# Fitting a nanobody to NAD(P)H-quinone oxidoreductase subunit I

How can one binder cover exposed hydrophobic side chains while accommodating the acidic residues and polar backbone around them? Burying hydrocarbon generally pays, but stripping water from a polar group is costly unless it finds a new partner. That is the problem posed by this site on NAD(P)H-quinone oxidoreductase subunit I (annotated as chloroplastic) from Chloroflexota.

The target sequence, possibly one domain of the protein: MAYLITEACTGCTACARICPTTAISGERKGLHVIDADICIECGACGRICPFNAVLNEEHRPAPMLKRTMWLKPAIHSGRCVSCGACIQACPVDVLEFDESAGHPAHLVPYLKDEKNCIGCSFCQLTCPVDAISMGVLEAV

The starting nanobody: QVQLQESGGGLVQAGGSLRLSCAASGSTRRIYMVTWYRQAPGKQREWVATMKIGRPPKYASSVEGRFTLSRDNAKNTVYLQMNSLKPEDTAVYYCNLLSRRENYWGQGTQVTVSS

All structures and binding changes here are computed predictions, not measurements. Residues are numbered sequentially along each chain, not by an antibody scheme. Each mutant alters the best binder so far, the current lead, and is compared with it.

## CDR3 and the base of CDR1

Binder Leu98 rests against target Phe122, Leu125 and Thr126, while binder Asn103 hydrogen-bonds to the Leu125 backbone. What do L98Y and N103D do together?

Result: Predicted binding is far weaker. The mutant cannot be placed reliably, so contacts offer no explanation.

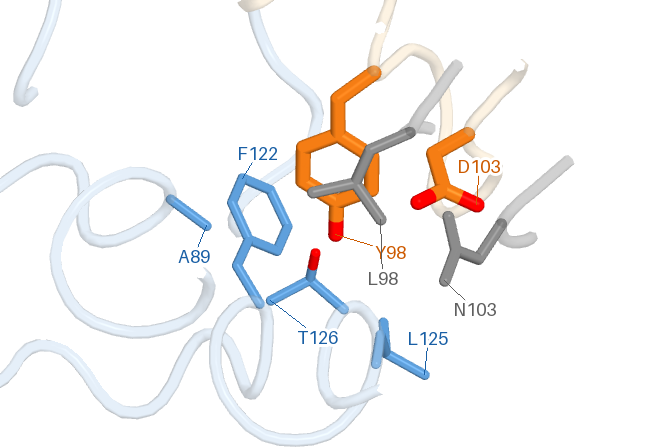
L98Y and N103D near target Phe122, Leu125 and Thr126, with old side chains gray, new ones orange and target residues blue. Throughout, dashed lines are the polar contacts of just the one model drawn; the text goes by what most predictions agree on, which may be fewer bonds.

Binder Val34 has no steady contact with the target. How does V34R fare?

Result: The replacement is predicted to stabilize the complex, and this mutant becomes the current lead. Arg34 makes no steady contact either, but binder Tyr37, Asn103 and Trp105 now meet target Ala85, Thr126 and Pro128, respectively. The benefit may be indirect, through how the nanobody sits.

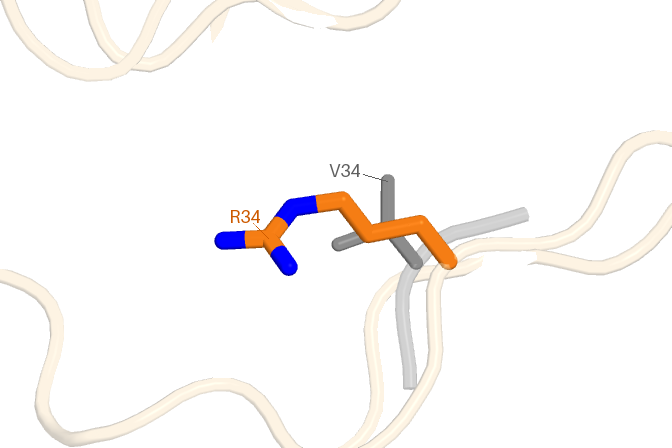
V34R, with no target residue close enough to draw.

## CDR2 and the hydrophobic surfaces

Binder Ile53 lies against target Ile38 and Ile40, and binder Leu98 against target Phe122, Leu125 and Thr126. What follows from I53L with L98Q?

Result: The pair is computed to be strongly unfavorable. Leu53 keeps only Ile40, while Gln98 trades packing against Phe122 for hydrogen bonds to its backbone and to Thr126. Binder Arg30 also releases target Ala36 and Asp37. The new polar bonds probably fail to repay these losses.

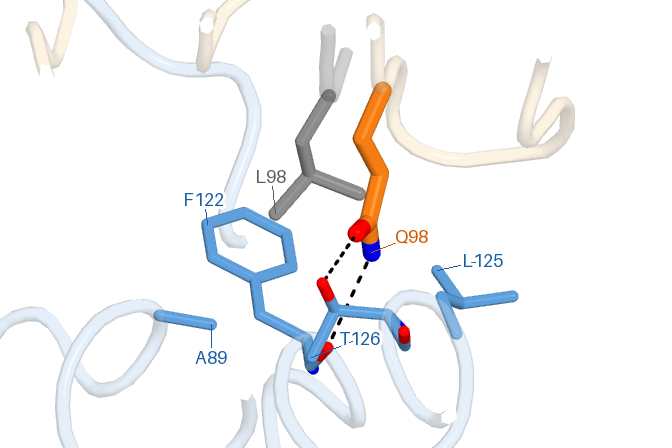
L98Q beside target Phe122, Leu125 and Thr126.

What if I53F alone alters the side chain touching target Ile38 and Ile40?

Result: Predicted affinity is much lower. Phe53 contacts target Asp37 and Ile38 but leaves Ile40, suggesting that a rigid ring fits this spot poorly.

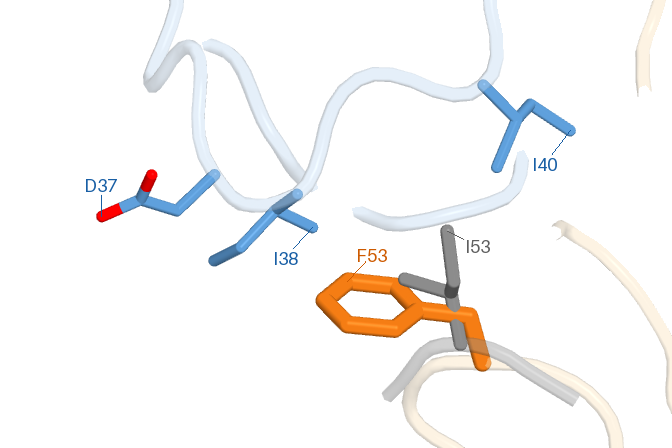
I53F with target Asp37, Ile38 and Ile40.

## CDR1 and neighboring CDR3

Binder Thr28 has no lasting partner on the target. What does T28V do?

Result: Predicted binding is essentially unchanged, and the replacement is not kept. Val28 also lacks a partner, which may explain why swapping hydroxyl for methyl matters little.

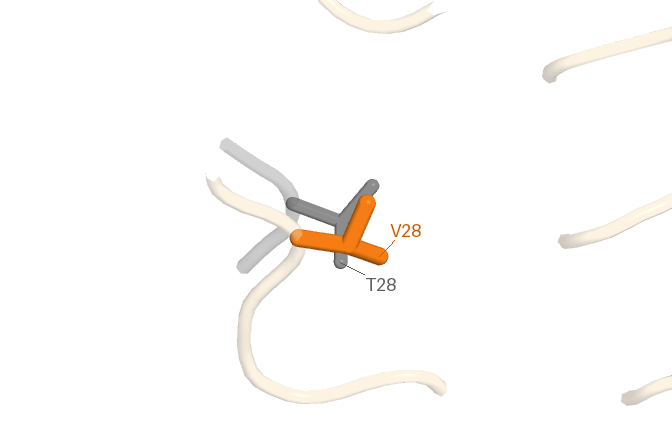
T28V, with no target residue within drawing range.

Binder Tyr32 contacts target Ile40, Ala89 and Phe122 and hydrogen-bonds to the Ala89 backbone. Binder Ser99 grazes target Phe122 and Leu125. How does Y32F with S99I compare?

Result: This mutant is predicted to impair binding severely. Phe32 touches only target Ile40 and Glu41, Ile99 has no steady contact, and binder Leu98 loses target Leu125 and Thr126. The tyrosine hydroxyl may help position the loop, though either replacement could be responsible.

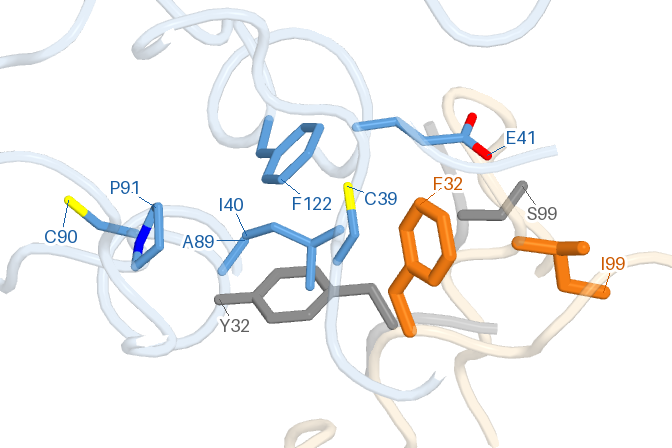
Y32F and S99I among target residues including Ile40, Ala89 and Phe122.

L98D puts a carboxylate where leucine meets target Phe122, Leu125 and Thr126. What is the effect?

Result: It is predicted to destabilize the complex greatly. Asp98 hydrogen-bonds to Thr126 but loses leucine's packing, and binder Tyr32 and Asn103 lose their bonds to the target backbone. A short, charged side chain probably covers this largely nonpolar patch poorly.

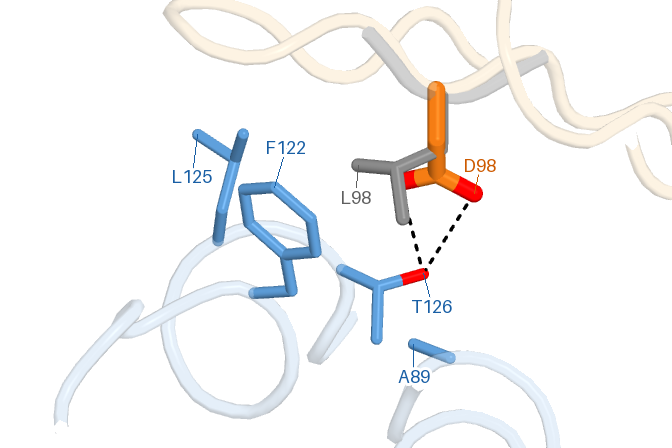
L98D facing target Phe122, Leu125 and Thr126.

## Around the target helices

Binder Thr50 only brushes target Gln88. What happens with T50Y?

Result: Predicted affinity stays about level, and the current lead stands. Tyr50 lies against Gln88, but binder Tyr37 loses target Ala85 and binder Ile53 loses target Ile40. Gains and losses may cancel.

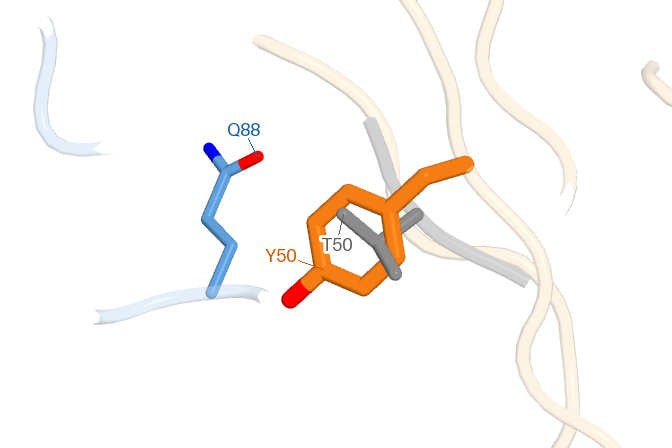
T50Y next to target Gln88.

T50N alters that same light contact, while L98P replaces the leucine on target Phe122, Leu125 and Thr126. Where does this pair land?

Result: Binding is predicted to be much weaker. Asn50 still just grazes target Gln88, and Pro98 scarcely reaches Leu125. Lost hydrophobic cover and proline's backbone constraint are plausible causes.

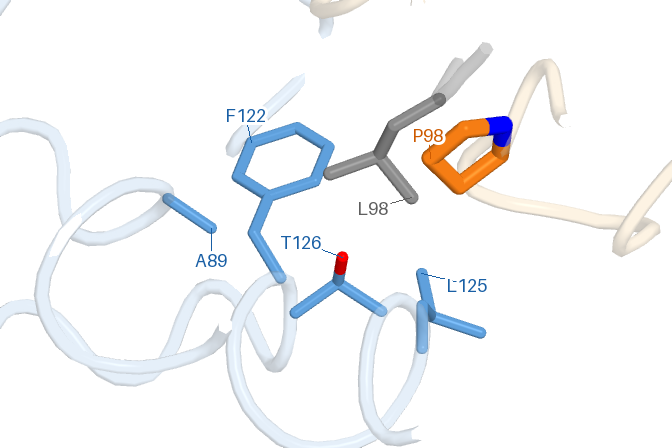
L98P near target Phe122, Leu125 and Thr126.

Binder Met33 sits against target Gln88 and Ala89, and binder Arg101 forms salt bridges with target Glu57 and Glu58. What comes of M33K with R101K?

Result: The combination is computed to be highly unfavorable. No dependable pose emerges, leaving the cause unresolved.

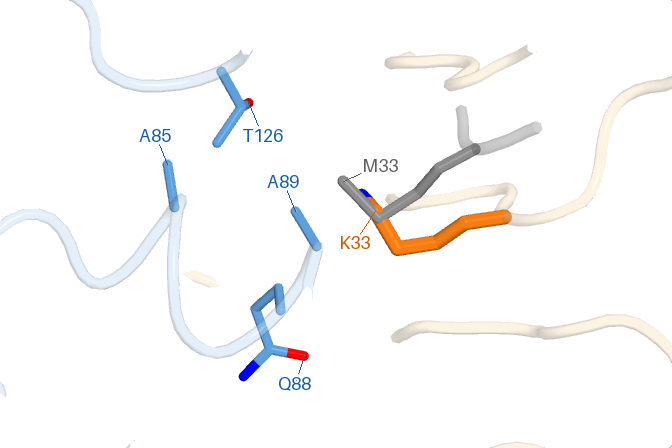
M33K with target Ala85, Gln88, Ala89 and Thr126.

## The acidic rim and adjoining contacts

Binder Arg30 hydrogen-bonds to the backbone of target Ala36 and Asp37, while binder Glu102 skims target Leu125. What do R30Y and E102G bring?

Result: Together they are predicted to improve binding, and both enter the current lead. Tyr30 only grazes target Glu41, and Gly102 has no steady contact. Elsewhere, binder Arg29 pairs with target Asp37, and binder Tyr32 and Arg100 gain target Pro91 and Leu125, respectively, although binder Arg101 loses its earlier salt bridges. The loops may settle better, but neither replacement can be credited alone.

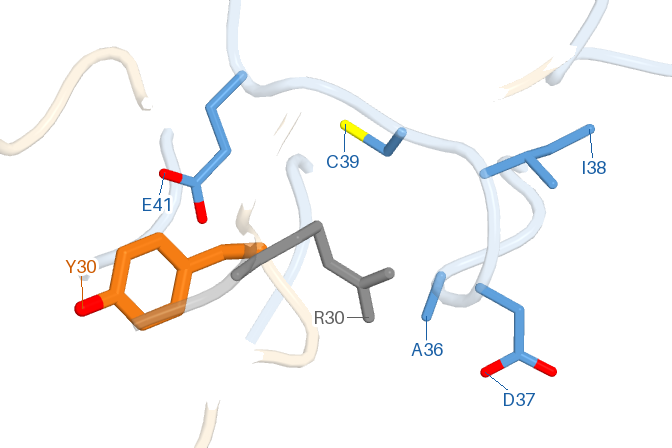
R30Y near target Ala36, Asp37 and Glu41.

Binder Arg100 now lies along target Glu41, Phe122 and Leu125 and bonds to the target's Cys120 backbone. Binder Arg101 forms a salt bridge with Glu41. How does R100E with R101L fare?

Result: Predicted affinity is far lower, with no trustworthy pose. Removing positive charges and adding a negative one near Glu41 may be to blame.

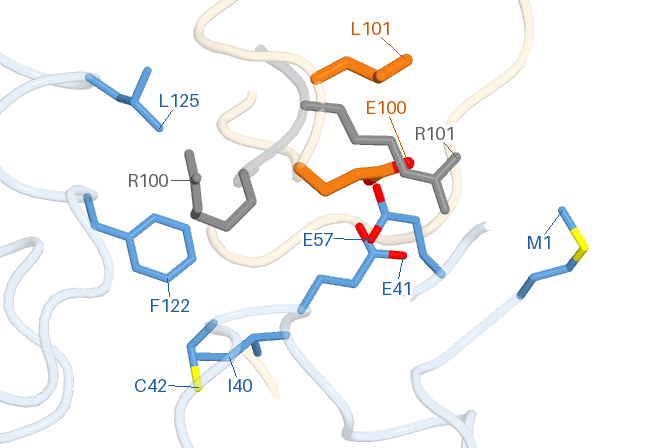
R100E and R101L overlaid on the current lead's pose, near target Glu41, Glu57, Phe122 and Leu125.

Binder Thr50 now touches and hydrogen-bonds to target Gln88. Binder Arg55 bonds to the backbone of target Pro91 and pairs with target Asp93. What about T50Y with R55N?

Result: The pair is computed to be favorable and is carried forward. Tyr50 rests on Gln88, while Asn55 has no steady contact, so the contacts do not readily explain the gain. T50Y was neutral in an earlier background, which suggests a role for R55N or the changed context.

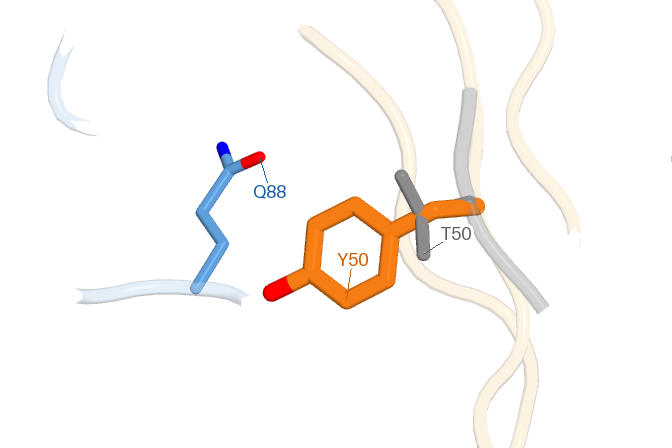
T50Y beside target Gln88.

## The surface around target Phe122

Binder Leu98 and Arg100 both contact target Phe122 and Leu125. What is the effect of L98S with R100I?

Result: A large destabilization of the complex is predicted. The mutant's placement is uncertain, so lost packing is only a possible explanation.

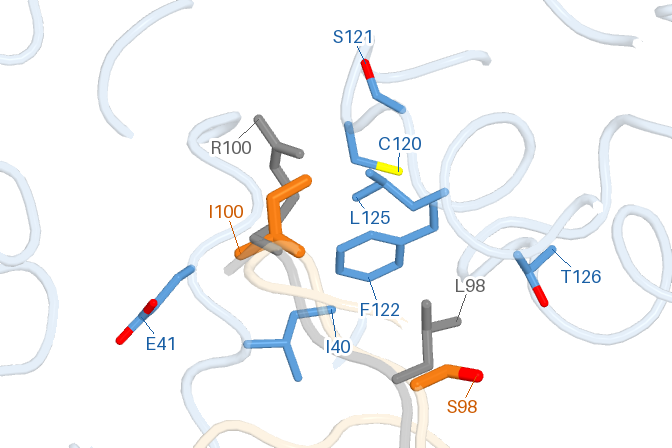
R100I and L98S near target Glu41, Cys120, Phe122 and Leu125.

Binder Tyr32 touches target Ile40, Ala89, Pro91 and Phe122, and binder Leu98 still covers target Phe122, Leu125 and Thr126. What do Y32H and L98K do?

Result: They are predicted to impair binding greatly. The nanobody adopts a different pose, with Lys98 against target Asp37. His32 keeps the Ala89 backbone bond but loses packing against Ala89 and Pro91. Lysine's charge may disfavor the original hydrophobic seat.

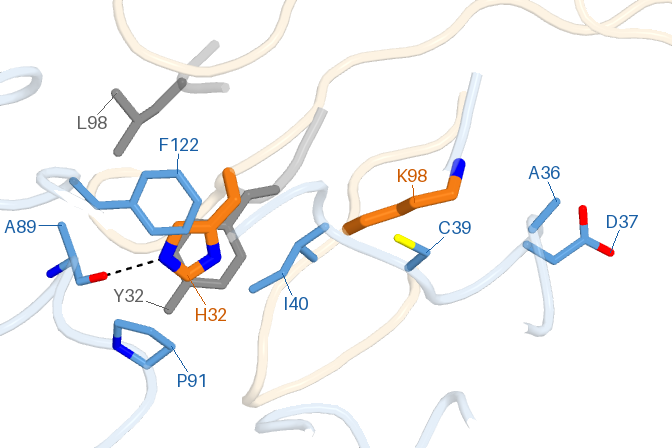
Y32H and L98K with target Asp37, Ile40, Ala89 and Phe122.

Binder Ile53 contacts target Thr21, Ile38 and Ile40, while binder Arg100 engages target Glu41, Cys120, Phe122 and Leu125. How does I53E with R100K compare?

Result: Predicted binding is about the same, and neither replacement is kept. Glu53 retains isoleucine's partners, and Lys100 retains arginine's except Leu125. Their methylene groups may supply similar packing, and lysine still bonds to the Cys120 backbone.

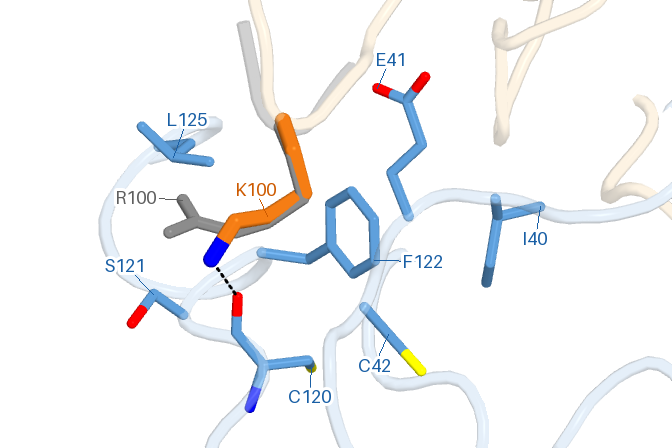
R100K near target Glu41, Cys120, Phe122 and Leu125.

## The whole interface

The best design carries R30Y, V34R, T50Y, R55N and E102G. Its interface is modelled confidently, and its predicted binding is far stronger than the starting nanobody's.

Its sequence: QVQLQESGGGLVQAGGSLRLSCAASGSTRYIYMRTWYRQAPGKQREWVAYMKIGNPPKYASSVEGRFTLSRDNAKNTVYLQMNSLKPEDTAVYYCNLLSRRGNYWGQGTQVTVSS

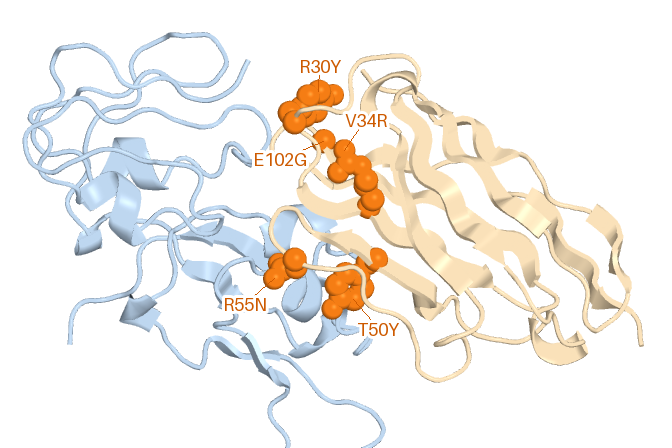
The final complex, with the target pale blue, the binder pale orange and side chains that differ from the start as orange spheres.

The predictions favor leucine at binder position 98, covering target Phe122, Leu125 and Thr126. Every mutant that replaces it fares much worse, though only aspartate is tested alone. They also favor binder Tyr32, which combines ring packing with a bond to the target's Ala89 backbone, and a long, positive side chain at binder position 100, reaching target Glu41 and the Cys120 backbone. Both preferences rest on paired replacements, as does the case for keeping binder Met33 and Arg101.

At binder position 53, the predictions favor a nonaromatic side chain that touches both target Ile38 and Ile40. They disfavor phenylalanine there, a charge at position 98, and removing the positive charges at 100 and 101 together. The predicted gains come from replacements around these central contacts that leave them intact.